A helical minibinder against the bacterial UPF0434 protein F4110_06220

The starting design was a 91-residue minibinder that sat on its target, the UPF0434 protein F4110_06220, mainly through its first two helices.

Target sequence: MTLEARLLEILACPSDKGPLLYFPDEGGLYNPRLRLLYRVEDGIPVMLLDEAVPVDDPEHERLLAKAEADGVGPTFEADRAGGPES

Starting design: QRRRRLSFRTRARLAATLLNNLVQSDIPTNRQKAEELLEELLEEALEEGEEELERLREAVMAQLPASAESREARRLLRRIVRRVRRRRRRR

A model of the two together, with the target as the first chain:
Amino acid sequence: MTLEARLLEILACPSDKGPLLYFPDEGGLYNPRLRLLYRVEDGIPVMLLDEAVPVDDPEHERLLAKAEADGVGPTFEADRAGGPES
Amino acid sequence: QRRRRLSFRTRARLAATLLNNLVQSDIPTNRQKAEELLEELLEEALEEGEEELERLREAVMAQLPASAESREARRLLRRIVRRVRRRRRRR
Repeated sequence: MTLEARLLEILACPSDKGPLLYFPDEGGLYNPRLRLLYRVEDGIPVMLLDEAVPVDDPEHERLLAKAEADGVGPTFEADRAGGPES
Repeated sequence: QRRRRLSFRTRARLAATLLNNLVQSDIPTNRQKAEELLEELLEEALEEGEEELERLREAVMAQLPASAESREARRLLRRIVRRVRRRRRRR
């Protein structure tokens, strides 16, 4: 298990605590709810509140389409935390 | 396989990221995993020497904003560092 894989199992967006979409070829972790992008640094997701990059509408739509095309799901499932709906 | 060495800057930013997740996460297993990874980073720094551990600790502290949530993170980091030092001193 790589360090990267271990991190992706646990890291939540520091802004809303929700899961992220990981785009290794883009070097980023994306929050589609708040439209915030976090950069991967040295192959490591670094997610600090003051380093989030806002994403405009065209880029948001591109990233969503890319996630669908690449089969990118959330970094973790919210229902592991005992979510009320499934 | 051989773990790729991270730059000091990246290690400090990763440690801060893990610490924030440890404080923020509502998922107990994720908190445990974040703490374990953070301990591993601190232990690796201590293997390089006490000076390296202190440098990493200070760099992580400097990245935390001044807020109530950051006070808890600072307290927790100090506790974890103390634990790592105690573990190393036992022979």

All structures and binding effects described here were predicted by evaluating computer-generated models of the interface, and none was measured.

Helix 1 of the binder laid L14, T17 and L18 against a hydrophobic patch formed by target L7, L11, I44 and M47. At one end, binder R9 and R13 paired with target E41, and at the other, binder N21 hydrogen bonded to the backbone of target A12. Helix 2 covered target I10 and made two salt bridges, from K33 to target E9 and from E40 to target R6. Each mutant was built on the working design, the best up to that point, and compared with it.

The first mutant, N30R, changed a helix 2 asparagine that packed on target I10. It ranked about level with the start and was not kept. The arginine still touched I10 and also reached target F76, but binder I27 lost its hold on F76, so one contact may simply have replaced another.

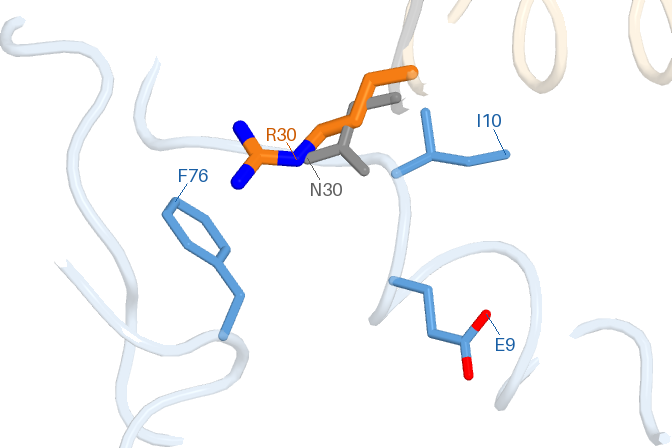
N30R near target E9, I10 and F76, with the old side chain gray, the new one orange and target residues blue. Dashes in these pictures mark polar contacts in a single prediction; a bond that most other predictions lack is treated as absent in the text.

L14M replaced a helix 1 leucine lying on target L7 and I44. Predicted affinity was essentially unchanged. The methionine kept L7 and exchanged I44 for target L3 and V46, suggesting that a flexible hydrophobic side chain could fill this space without improving on leucine.

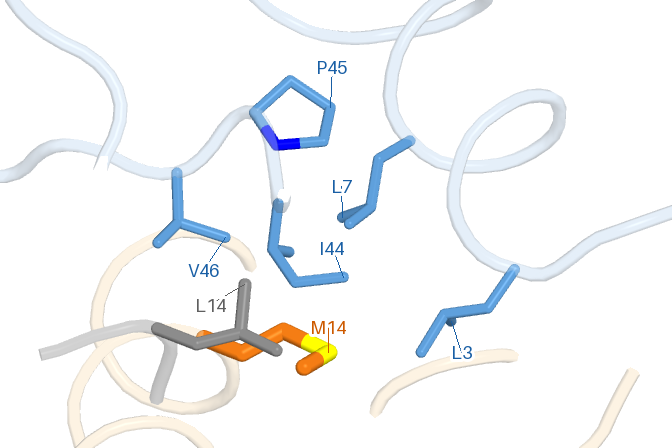
L14M with target L3, L7, I44 and V46.

L14M+T17V combined that substitution with a change to T17, which packed on target L11 and M47 and hydrogen bonded to the M47 backbone. The rank again held steady, and the start remained the working design. The pose shifted, putting M14 on target L3, E4 and I44 and V17 on target L7. Binder R13 lost its salt bridge to target E41, so gains and losses may have cancelled.

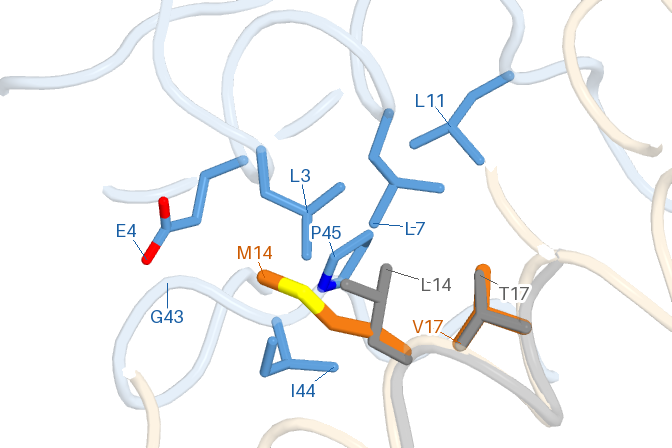
L14M+T17V near target L3, E4, L7 and I44, with the old binder superposed on the new pose.

T17I+N30Y put larger side chains in place of the threonine on target L11 and M47 and the asparagine on target I10. This mutant ranked lower. Its placement on the target was too uncertain to read contacts from. Crowding is a possible cause, but it cannot be assigned to either substitution.

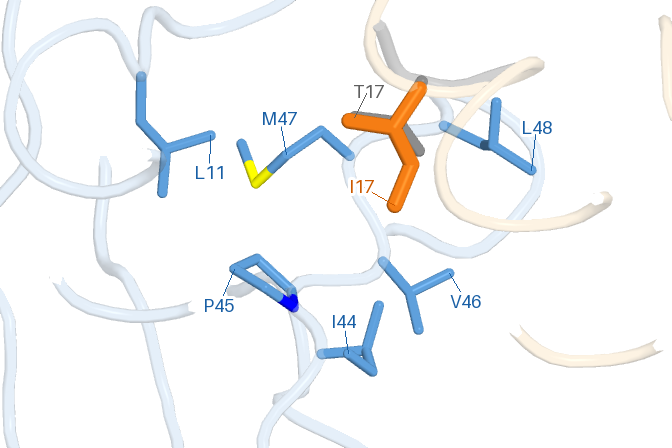
The T17I site with target L11, I44, V46 and M47.

N20Q+N21Q+Q24I altered the far end of helix 1, where N20 grazed target L48, N21 packed on L11 and bonded to the A12 backbone, and Q24 lay against K17. Predicted affinity increased, and this became the working design. Q21 preserved the hydrogen bond and the L11 contact while adding packing on A12. I24 settled on target P14, and Q20 only brushed P14 and M47. A proline ring is a natural partner for isoleucine, and the longer amide may have fitted better, though the three contributions were not separated.

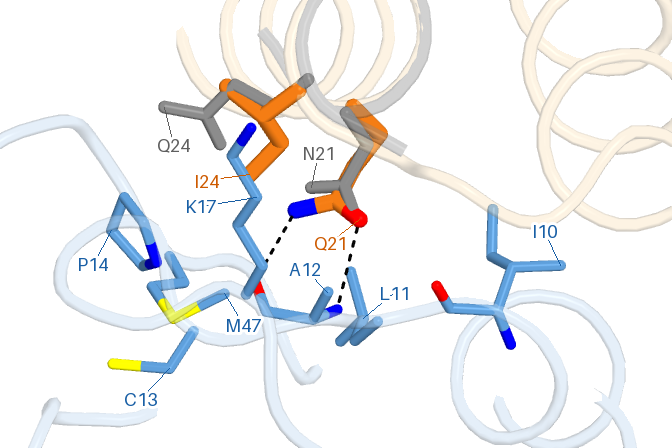
N21Q and Q24I with target L11, A12, P14 and K17.

In L6M+T10Q+N30R, the old L6 and T10 were by now only just touching target L3 and D42, respectively, while N30 still rested on I10. The combination ranked lower. M6 packed on L3, Q10 bonded to D42 and packed on I44, and R30 spread across E9, I10 and F76. However, binder L18, Q21 and I27 lost packing on target L7, A12 and F76, which may have outweighed the additions.

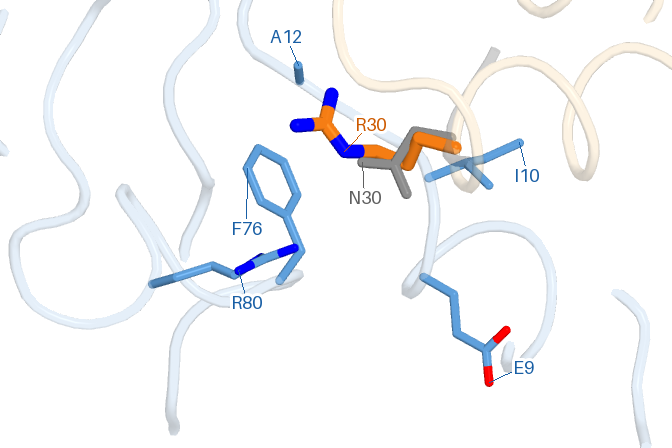
The N30R site with target E9, I10 and F76.

T10Q alone lengthened the threonine that grazed target D42. It made no appreciable difference to the rank and was left behind. The glutamine bonded to the D42 backbone and packed on I44, but a hydrogen bond near an interface edge often gains little over one to water.

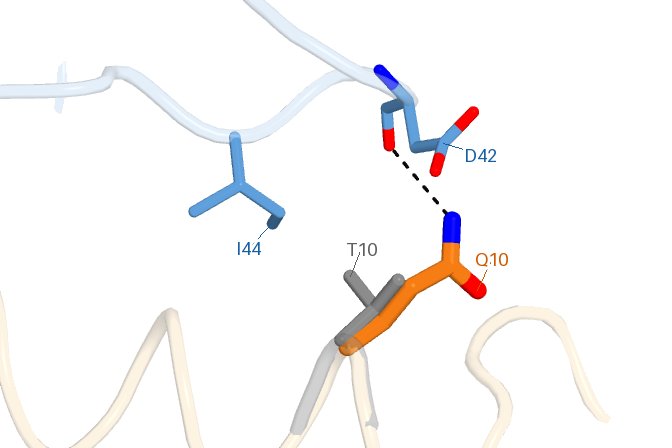
T10Q beside target D42 and I44, with the old binder overlaid on the new pose.

T17V, also alone, removed the hydroxyl from a threonine that now made only glancing contact with target L11 and M47. The mutant ranked higher and became the working design. The valine packed on target L7, while binder R13 gave up its E41 salt bridge and gained a hydrogen bond to the target I44 backbone. Valine is about the size of threonine and probably suited these hydrophobic surroundings better. The earlier neutral result, with M14 present and T17 still bonded to M47, suggests that the benefit depended on context.

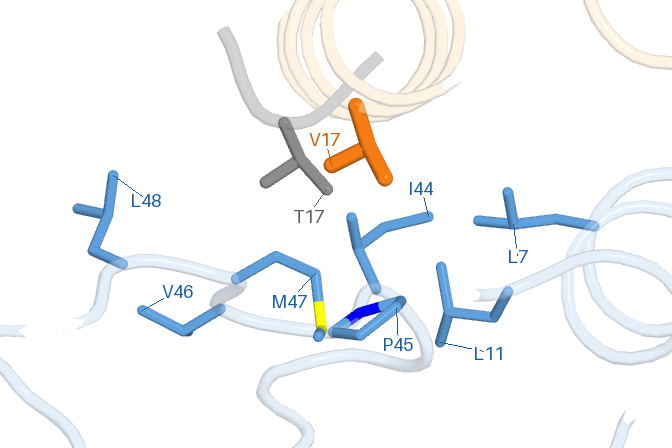
T17V among target L7, L11, I44 and M47.

N30R was then made in this background, where the asparagine still packed on target I10. Predicted affinity decreased. The arginine touched I10 and F76 as before, but binder V17 and L18 came away from target L7, and Q21 lost its packing on A12. The long side chain seemed to disturb the seating of helix 1, at a cost not apparent in the starting design.

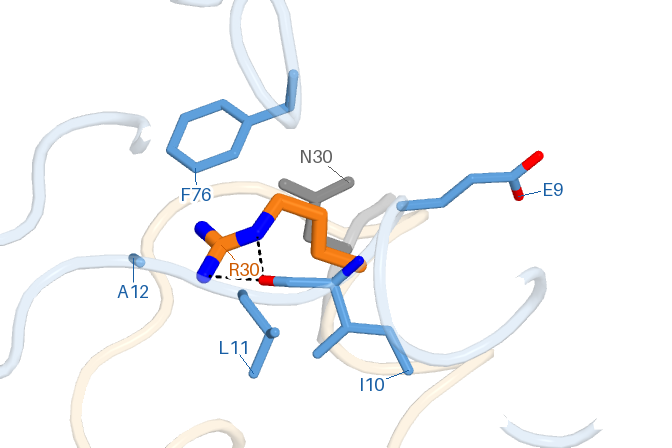
N30R with target I10, A12 and F76.

R13F replaced an arginine that packed on target E41 and I44 and hydrogen bonded to the backbone of both. It ranked below the working design. The phenylalanine retained only the packing on I44, and binder L14 lost contact with target L7. An aromatic ring cannot donate hydrogen bonds to backbone carbonyls, which probably accounts for the drop.

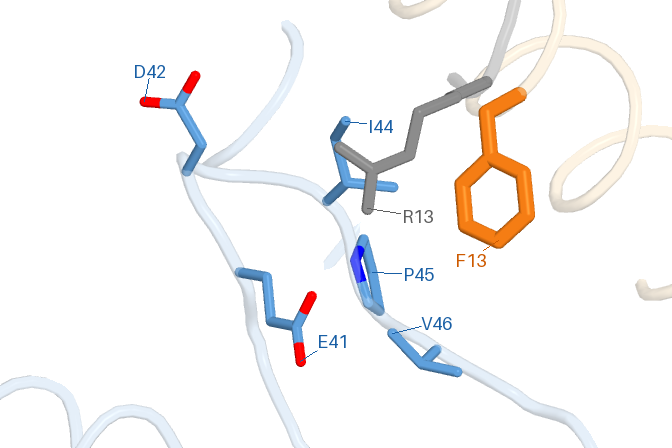
R13F against target E41, D42 and I44.

L14V+L18M+E40K involved both helices. L14 packed on target L3, L7 and I44, L18 on L7, and E40 paired with R6. The result was a decrease in predicted affinity. M18 reached both L7 and I10, but the shorter V14 held only I44, and K40 found no stable partner. Either thinner packing or a positive charge facing target R6 could have been responsible.

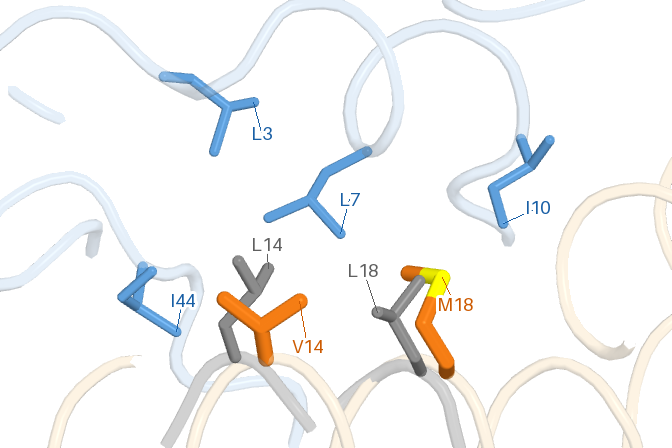
L14V and L18M with target L3, L7, I10 and I44.

R13N+E40H changed the arginine bonded to the target E41 and I44 backbone and the glutamate paired with target R6. This pair ranked lower too. N13 hardly reached I44, and H40 made no lasting contact. Asparagine can donate hydrogen bonds but was probably too short here, although the lost salt bridge may also have mattered.

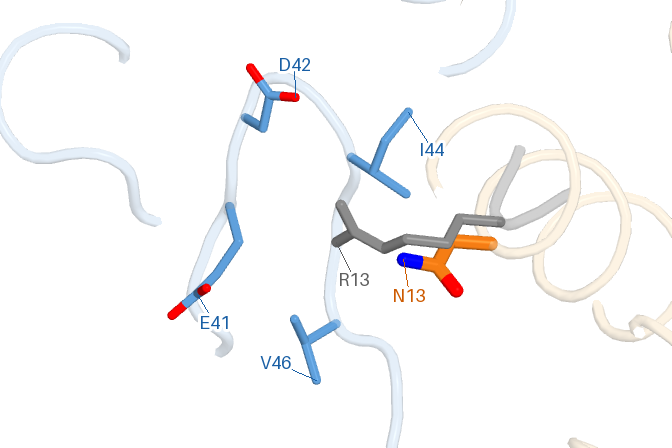
The R13N site with target E41, D42 and I44.

R13E+I24A+A34E altered the same arginine, the isoleucine on target P14, and an alanine at the fringe of target I10. Predicted affinity fell sharply. E13 packed on I44 without the backbone bonds, A24 left P14 and just brushed K17, and E34 packed on I10. A carboxylate near the acidic target E41 and D42, a lost hydrophobic contact and a charge against I10 could all have contributed.

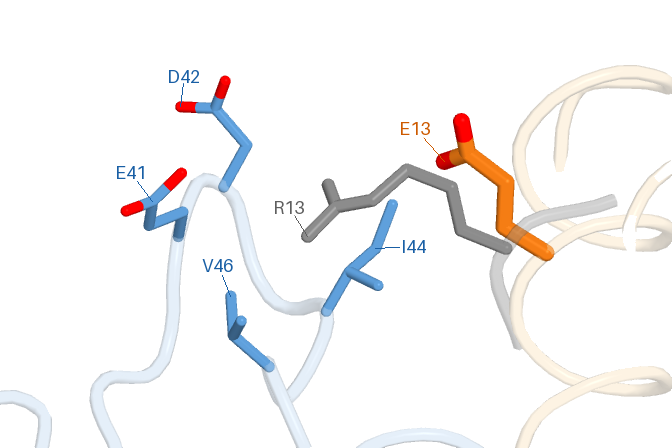
The R13E site beside target E41, D42 and I44.

Q21W replaced the glutamine that packed on target L11 and A12 and bonded to the A12 backbone. It ranked far lower, and the model offered no reliable binding position. As the only substitution, the tryptophan was responsible, most likely because its bulky ring could not fit where a slim amide had met the target backbone.

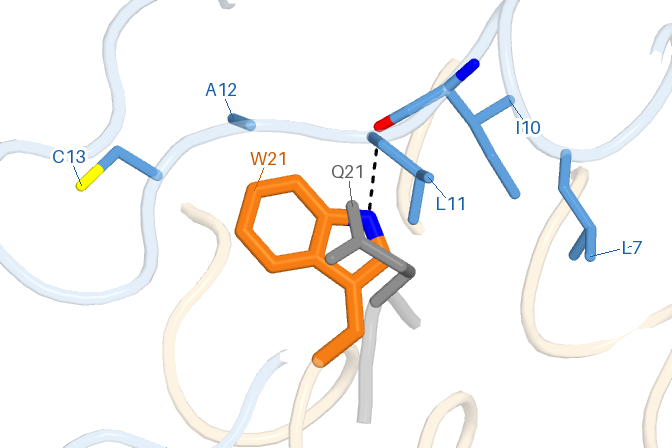
Q21W with target I10, L11, A12 and C13.

V17Y+Q21L+D26Y changed the valine on target L7, the same glutamine, and a loop aspartate just touching target K17. The decrease in predicted affinity was large. The pose shifted, with Y17 on target L11, V46 and M47, L21 on I10, and Y26 on K17. The hydrogen bond to A12 was gone, as were both backbone bonds from binder R13. The new packing apparently could not make up for losing polar anchors at both ends of helix 1.

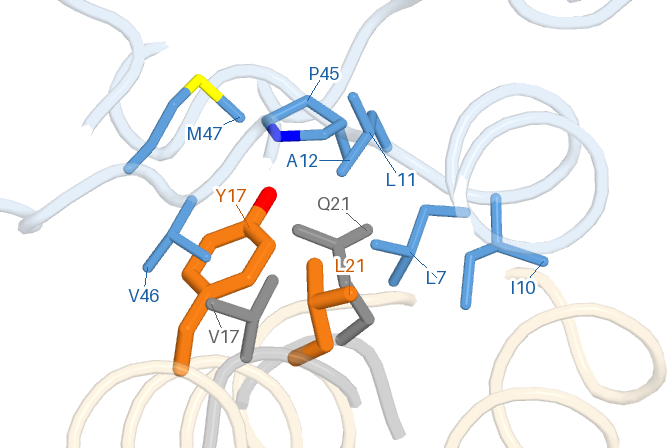
V17Y and Q21L with target L7, I10, L11, A12 and M47.

R3F+R90A removed arginines near the two ends of the binder, neither of which had a persistent target contact. Predicted affinity increased, and this became the working design. Neither new residue made steady contact either. Elsewhere, binder K33 gained a salt bridge to target E9, while V17 and L41 lost packing on target L7 and L3. These contacts do not readily explain the gain, and any effect of the reduced positive charge is conjecture.

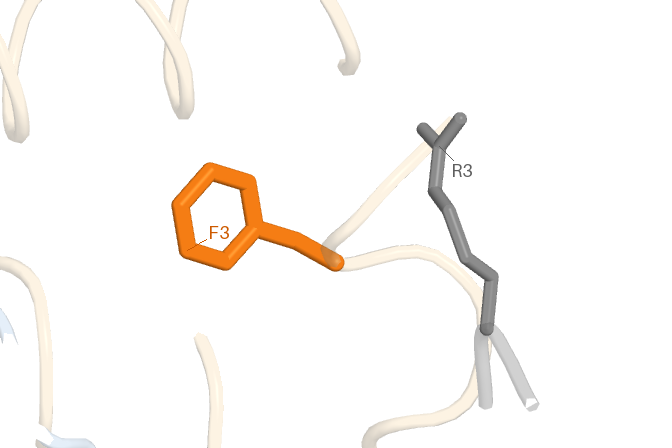
The R3F site, with the old binder overlaid on the new pose and no target residue near enough to draw.

L14M+N30R+V84A changed the leucine on target L7 and I44, the asparagine on I10, and a helix 4 valine with no regular target contact. It ranked lower. M14 kept the leucine's partners and A84 stayed out of the interface. R30 bonded to the I10 backbone and packed on F76, while binder I24 slipped from target P14 to K17. Given its earlier behavior, N30R was the likeliest cause, though it was not isolated here.

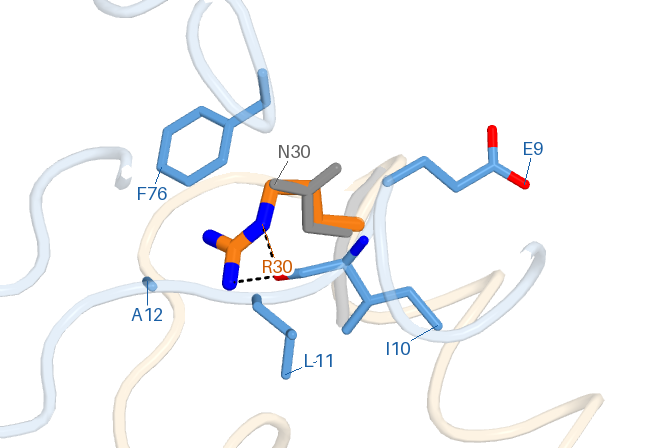
The N30R site near target E9, I10 and F76.

L14M+T29R paired the same leucine substitution with a change to a helix 2 threonine that had no consistent contact. Predicted affinity stayed about the same, and the mutant was not adopted. M14 added target E4 to L7 and I44, and R29 engaged nothing steadily. Methionine again looked like an even exchange for leucine.

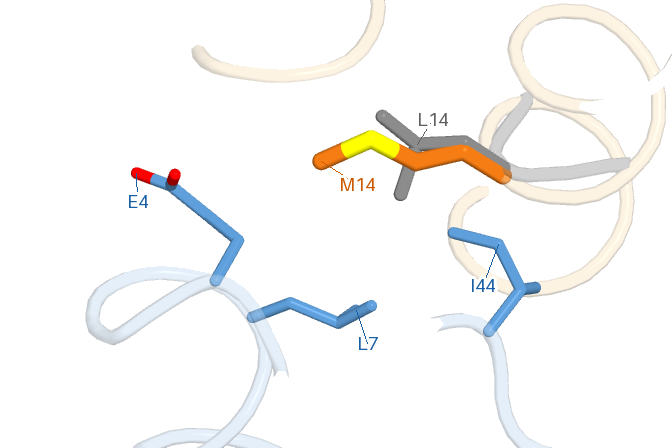
L14M with target E4, L7 and I44.

The best design overall therefore carried R3F+T17V+N20Q+N21Q+Q24I+R90A. It ranked far higher than the start, and its interface was predicted with confidence.

Final design: QRFRRLSFRTRARLAAVLLQQLVISDIPTNRQKAEELLEELLEEALEEGEEELERLREAVMAQLPASAESREARRLLRRIVRRVRRRRRAR

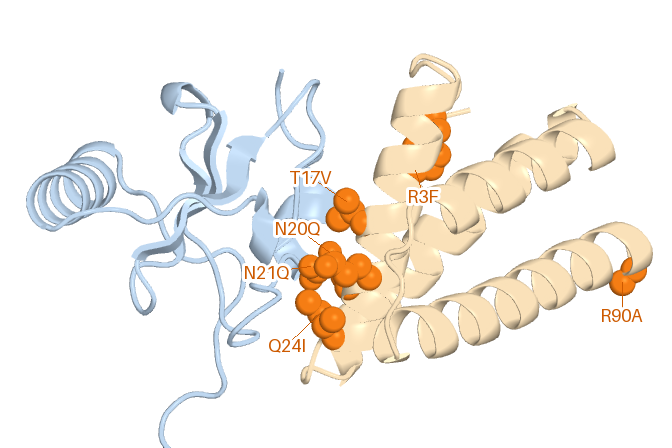
The final complex, with the target pale blue, the binder pale orange and the side chains that differ from the start as orange spheres.

For this target, the predictions favor a hydrophobic helix face with backbone hydrogen bonds at both ends. Binder position 13 wants the reach and hydrogen-bond donors of arginine for the target E41 and I44 backbone, and position 21 a slim amide such as glutamine for the A12 backbone. Between them, leucine or methionine at 14 covers target L7 and I44, and the small, nonpolar valine suits 17, although its L7 contact did not persist in the final model. Binder I24 on target P14, I27 on F76 and N30 on I10 extend the packing, and Q20 bonds to the M47 backbone. Around the rim, binder D26, K33 and E40 complement the charges of target K17, E9 and R6.

The predictions argue against replacing binder R13, putting tryptophan at 21, or lengthening N30 to arginine. Larger side chains at 17, leucine at 21, smaller ones at 14 or 24, and loss of the acid at 40 also accompanied lower ranks, but only in combinations, so those cautions are less certain. Extra contacts were generally not favored when they came at the expense of the backbone hydrogen bonds or the packing along helix 1.